Designing a minibinder for RspR

How can a small protein fit a surface where aromatic and aliphatic side chains lie among charged ones? It has to cover the greasy parts without stranding polar groups away from water or a partner. That is the problem posed by this largely helical site on RspR, a bacterial HTH-type transcriptional repressor.

The target sequence: MRGSRSTNPGQRRVLSDGIYDQLKAEIITGALKPGHYFSETELARRFHVSRTPIREACALLEREGLLQSLPYKGYLVPPITFEDLQKLYQVQLIVESACAELAARAVDPEHLAMLEQLCQTSYTFEDRKSYFAFIRANFRFHTLIAEATGNDLLLEIVLDVENKLQRFFYQTIGLGAYGPLLVEEHTAIVHALREGDPHRARRAMERHIQNTKERTSKLFLK

The starting binder, 63 residues long: MRFLIFESLAEEMDDDAKDELLFIAVYTAFGLRMRGYEVKKRPDKDENGRLIYILEVREKESR

Modelled complex:
Amino acid sequence: MRGSRSTNPGQRRVLSDGIYDQLKAEIITGALKPGHYFSETELARRFHVSRTPIREACALLEREGLLQSLPYKGYLVPPITFEDLQKLYQVQLIVESACAELAARAVDPEHLAMLEQLCQTSYTFEDRKSYFAFIRANFRFHTLIAEATGNDLLLEIVLDVENKLQRFFYQTIGLGAYGPLLVEEHTAIVHALREGDPHRARRAMERHIQNTKERTSKLFLK
Amino acid sequence: MRFLIFESLAEEMDDDAKDELLFIAVYTAFGLRMRGYEVKKRPDKDENGRLIYILEVREKESR
Repeated sequence: MRGSRSTNPGQRRVLSDGIYDQLKAEIITGALKPGHYFSETELARRFHVSRTPIREACALLEREGLLQSLPYKGYLVPPITFEDLQKLYQVQLIVESACAELAARAVDPEHLAMLEQLCQTSYTFEDRKSYFAFIRANFRFHTLIAEATGNDLLLEIVLDVENKLQRFFYQTIGLGAYGPLLVEEHTAIVHALREGDPHRARRAMERHIQNTKERTSKLFLK
Repeated sequence: MRFLIFESLAEEMDDDAKDELLFIAVYTAFGLRMRGYEVKKRPDKDENGRLIYILEVREKESR
């Protein structure tokens, strides 16, 4: 009846997944500040684990652009820059507006039903718990439209862009009560998809991205 | 089965720091649940009396 007390592969995966999600949340919120430096050893000590699950979690974060590896097992939280934000929105505008156009021609009823549910998610400026639900719904909304194109390469690009934008987006929703405006913008996209109108779907997504860009750019005001 | 304990990174636990910690705890719990884990989240205090959250994480039994 007695088994070894060695860590099972499943338990190591739970540790790696938890470390990844926690570090990502800390980077997105700025609890791990831009420019912060740390080592694998420091993280292993903090989480009371070996360096292997740390390396696994940090490798995923680096692939997403949320950490930058440095020589000798160090990591840096990259700074948030206005230039990076502009580059991300340029890619988002080009790719996701095209995804909306393509999806309007092909979206099936199951994707449409999920989008209709997701577009109703808002946040309450005074209730920070609602920020999490909204951030996840927003991420799912955008990536589901890319999925609806049926093109896995478009989905891959959108996943990468949306992951990188989460850090800026979290900071933006803390600046004001934008929830109702975001619902209105998402609803306009879903309406165009329901009608199978590619031109309106593209324009609705472009308008949404332009508005979000303007809101997020406020992070860099004077 | 307890795997993760979340601690505030801020030196002071003002309302902004507490909200940030809650966001991190909720975000982490949600990500784990989406991977198929069962997660219970509860507030607690560390040895210095500062707010933390404990996530009790279990793998779901498959049938």

All structures and binding effects described here are computed, and none has been measured. Each design is made from the best one so far, called the incumbent, and compared with it. Replacements are always in the binder.

1. Does L32Y give the target a stronger partner than the incumbent? No, a weaker one is predicted. A larger aromatic side chain replaces leucine in the binder's helix. Neither version can be placed reliably on the target, so contacts cannot explain the result.

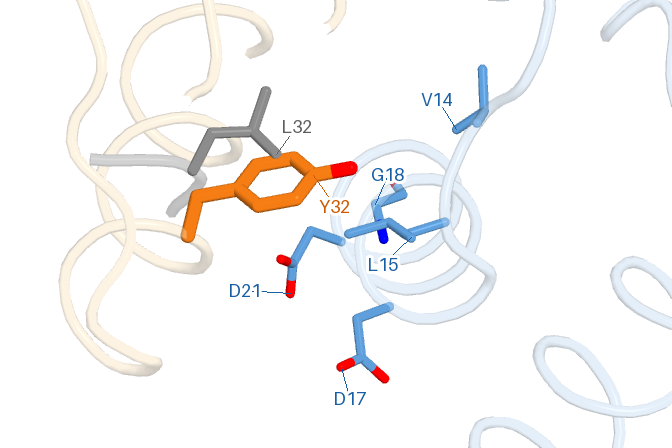
L32Y near target V14, L15, D17, G18 and D21, with the old side chain gray, the new one orange and target residues blue. Throughout, dashed lines are the polar contacts of just the one model drawn; only those that persist from model to model count as bonds in the text.

2. Would the binder bind better or worse after R35I? Worse, according to the prediction. This helix position loses a long, positive side chain for a branched, nonpolar one. With both poses uncertain, no particular lost contact can be blamed.

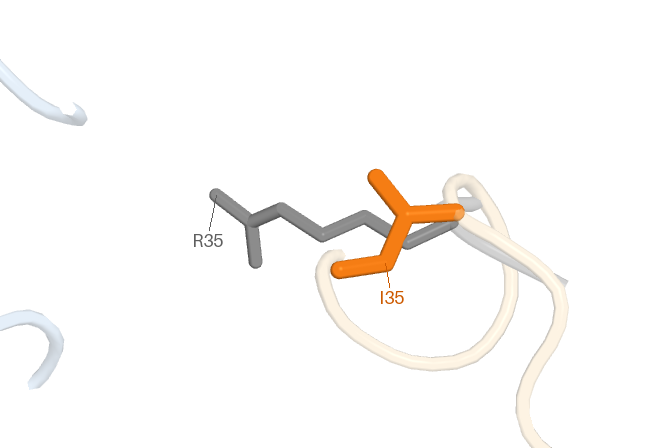
R35I, with the old binder laid onto the new pose and no target residue near enough to draw.

3. True or false: the R35E design binds less tightly than the incumbent? True, it is predicted to bind less tightly. Again there is no dependable pose. Since removing and reversing the charge both fare worse, the arginine's positive charge may be useful.

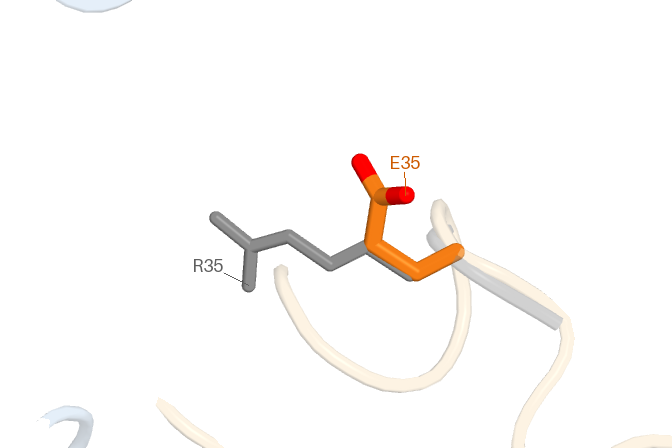
R35E, with the old binder overlaid on the new pose and no target residue within drawing range.

4. What's the verdict on F6Y with G31N? Unfavorable, with weaker predicted binding. The first strand gains a hydroxyl, and a glycine in the helix gains an amide side chain. The binder's placement stays unresolved, and the two effects cannot be separated.

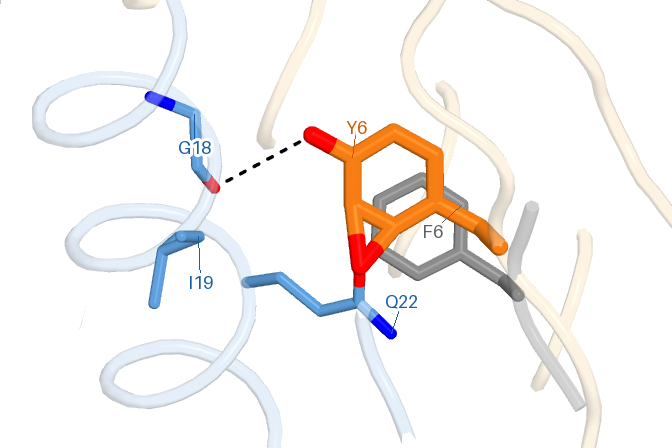
F6Y beside target G18, I19 and Q22.

5. True or false: T28Y makes this a weaker binder? True, it is computed to be weaker. Tyrosine takes far more room on the helix than threonine, but without a trustworthy pose for either, crowding is only a guess.

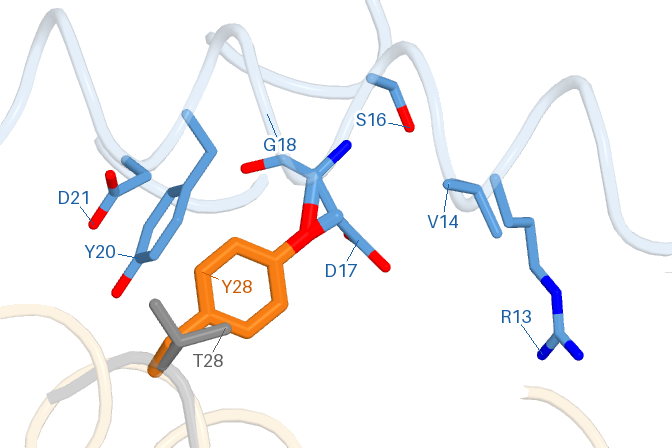
T28Y near target R13, V14, D17, Y20 and D21, with the old binder laid onto the new pose.

6. Would you expect I24R to destabilize the complex? Yes, the modelled complex is less stable. A nonpolar helix residue becomes long and charged, though neither pose is certain enough to show what it meets. The starting binder remains the incumbent.

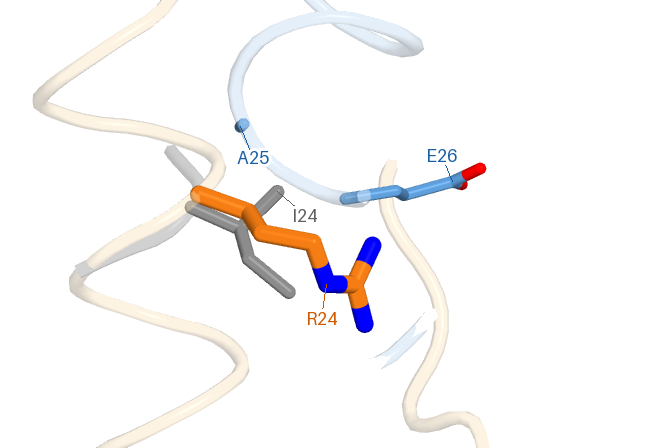
I24R near target A25 and E26, with the old binder overlaid on the new pose.

7. Does V26N give the target a stronger partner than the incumbent? Yes, a far stronger one is predicted. With valine the binder has no reliable placement, whereas now it has one, with N26 on its helix resting against target F132. A small polar side chain may suit this spot better than branched, nonpolar valine, although that contact alone hardly explains so large a gain. V26N is carried forward.

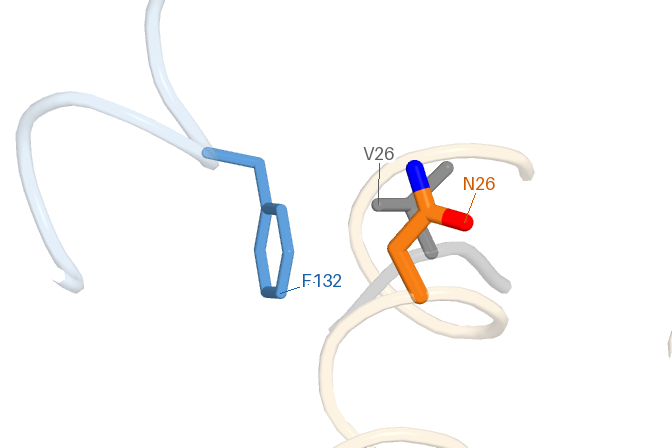
V26N beside target F132.

8. Would the binder bind better or worse after F6I? Better, by prediction. Both side chains reach from the first strand to target Q22. Binder L4 now meets target G18, and binder D19 forms a salt bridge with target K129. Binder T28 shifts its packing from target G18 to Q22, losing its hydrogen bond to the Q22 backbone. Perhaps the smaller isoleucine lets the binder settle more comfortably. F6I is kept.

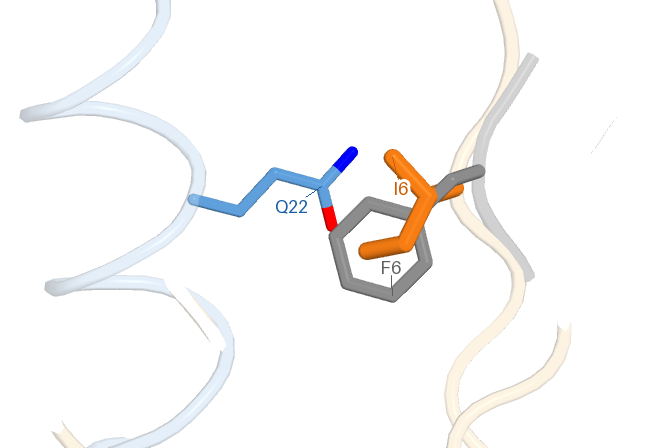
F6I beside target Q22.

9. True or false: the N26D design binds less tightly than the incumbent? False; predicted binding is roughly equal. Aspartate lies against target F132 as asparagine does, suggesting that their shared shape matters more than charge. Binder R2 gains contact with target Q11, while binder E59 leaves target G10. The incumbent stays.

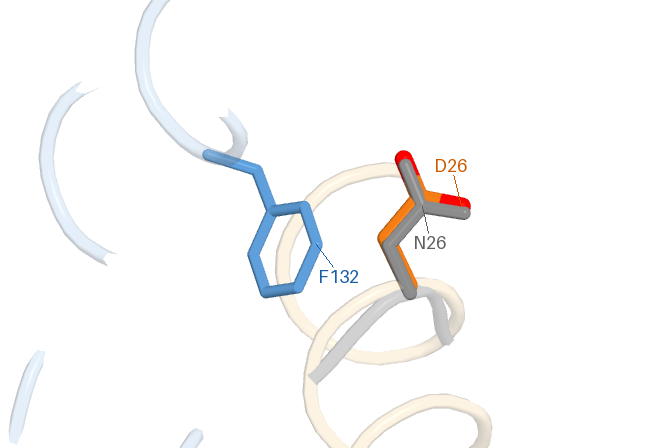
N26D beside target F132.

10. What's the verdict on F23Y? Unfavorable, with far weaker predicted binding. On the binder's helix, F23 nestles among target T29, Y131, F132, I135 and Y170. Tyrosine keeps only T29 of these and hydrogen-bonds to target Q166. Binder D19 trades its salt bridge for contact with target F132, and binder L22 and N26 lose target K129 and F132, respectively. The hydroxyl seems to fit this largely hydrophobic pocket poorly, displacing the ring at a cost the new bond cannot repay.

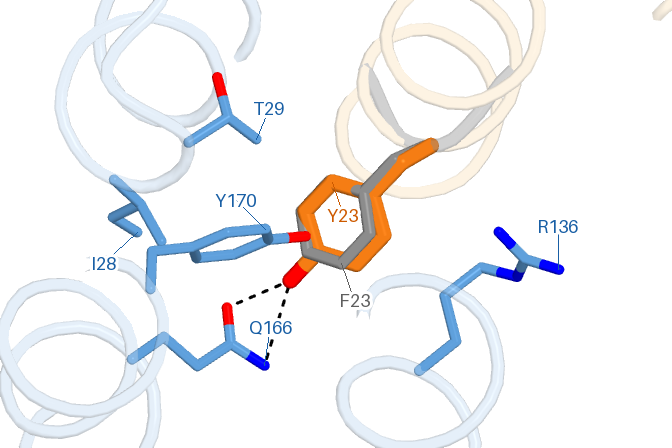
F23Y among target I28, T29, R136, Q166 and Y170, with the old binder laid onto the new pose.

11. True or false: L22P makes this a weaker binder? True, it is predicted to weaken. Proline touches target K129 as leucine does, but binder D19 loses its salt bridge there. Binder E20 moves from target A31 to T29, gaining a salt bridge to target R128 and a hydrogen bond to target Y170. Proline lacks the backbone NH that a helix uses for hydrogen bonding, so strain may outweigh these gains.

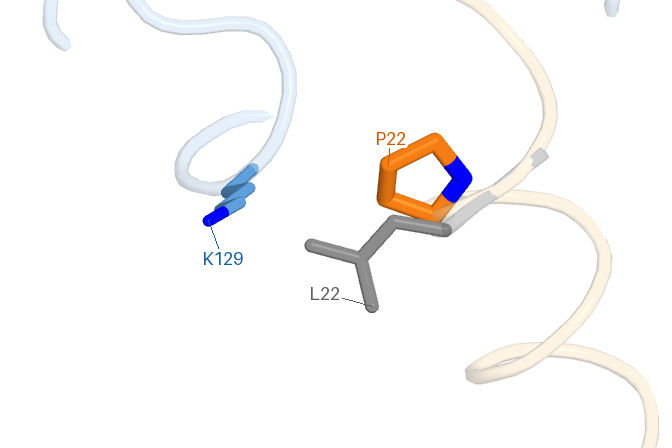
L22P beside target K129.

12. Would you expect R2V with E20V to destabilize the complex? No, it is predicted to be stabilized. On the first strand, V2 keeps arginine's contacts with target V14 and L15 and adds Q11. On the helix, position 20 switches from target A31 to T29, while binder E59 loses touch with target G10. Valine may suit these uncharged neighbors better, but neither replacement can be credited alone. Both are carried forward.

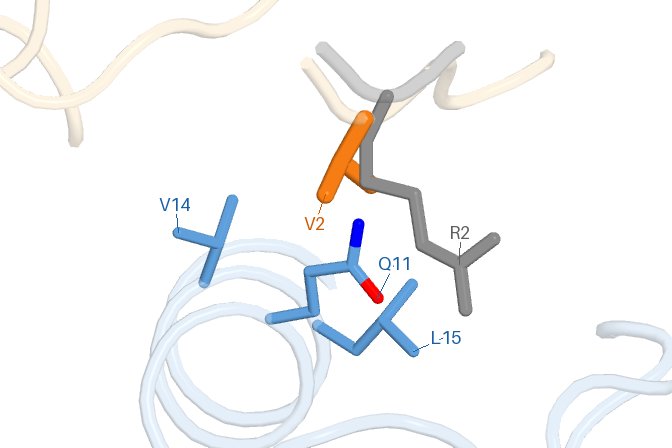
R2V beside target Q11, V14 and L15.

13. Does I24L with Y37E give the target a stronger partner than the incumbent? No, a far weaker one is predicted. Leucine retains isoleucine's contacts with target A25 and E26. On the second strand, E37 still touches target V14 but loses tyrosine's packing and hydrogen bond with target D17. Packing shifts around binder V20, F23 and T28, and binder L32 loses its backbone hydrogen bond to target D21. Repulsion between the new glutamate and target D17 is plausible, though neither replacement is tested alone.

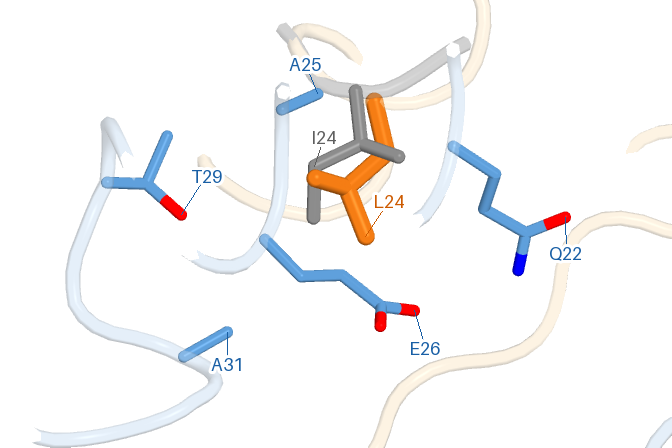
I24L near target Q22, A25, E26, T29 and A31.

14. Would the present incumbent bind better or worse after N26D? Neither; predicted binding is similar. Either side chain leans on target F132, and no other contact changes. The position again appears to tolerate a negative charge, and N26 stays.

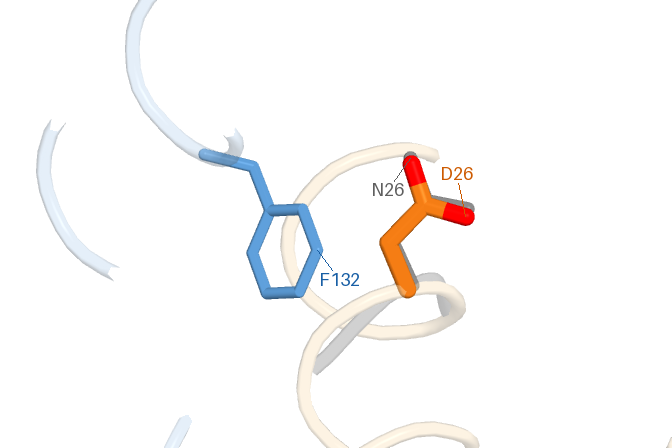
N26D next to target F132.

15. True or false: the E7N design binds less tightly than the incumbent? False; computed binding is roughly equal. In a binder loop, E7 only grazes target Q22, E26 and R46, whereas asparagine hydrogen-bonds to R46. Such a peripheral bond may offer little over bonding to water. E7 is retained.

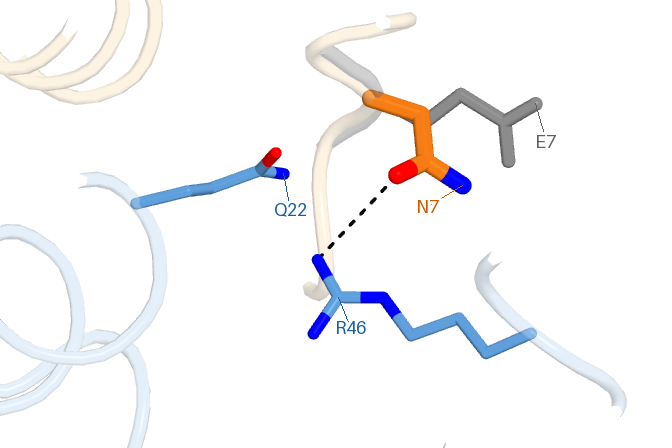
E7N near target Q22 and R46.

Which binder comes out best? Design 12, carrying R2V, F6I, E20V and V26N, is predicted to bind far better than the start, with a confidently modelled interface.

Its sequence: MVFLIIESLAEEMDDDAKDVLLFIANYTAFGLRMRGYEVKKRPDKDENGRLIYILEVREKESR

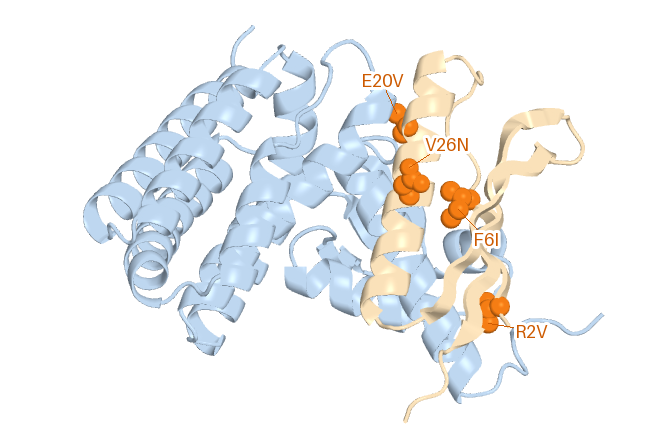
The whole final complex, with the target pale blue, the binder pale orange and the side chains changed by R2V, F6I, E20V and V26N as orange spheres.

What does this target want from a binder? The predictions favor a helix that seats phenylalanine 23 in the pocket around target Y131, F132, I135 and Y170. Target F132 also meets binder F30, a small polar asparagine or aspartate at 26, and Y27, which hydrogen-bonds to target Q166. Alongside, binder I24 covers target A25 and E26, and compact T28 lies against target D21 and Q22.

The acidic target pair D17 and D21 is best served, in these models, by positive charge and hydrogen-bond donors. Binder R35 forms salt bridges with both, Y37 bonds to D17, and L32 makes a backbone hydrogen bond to D21. Elsewhere the predictions favor aliphatic side chains: isoleucine at 6 and, as a pair, valines at 2 and 20.

They disfavor a hydroxyl on ring 23, valine at 26, proline at 22, arginine at 24, tyrosine at 28 or 32, and isoleucine or glutamate at 35, as well as the combinations F6Y with G31N and I24L with Y37E. Throughout, they favor preserving the pocket's packing and an intact helix over adding a hydrogen bond.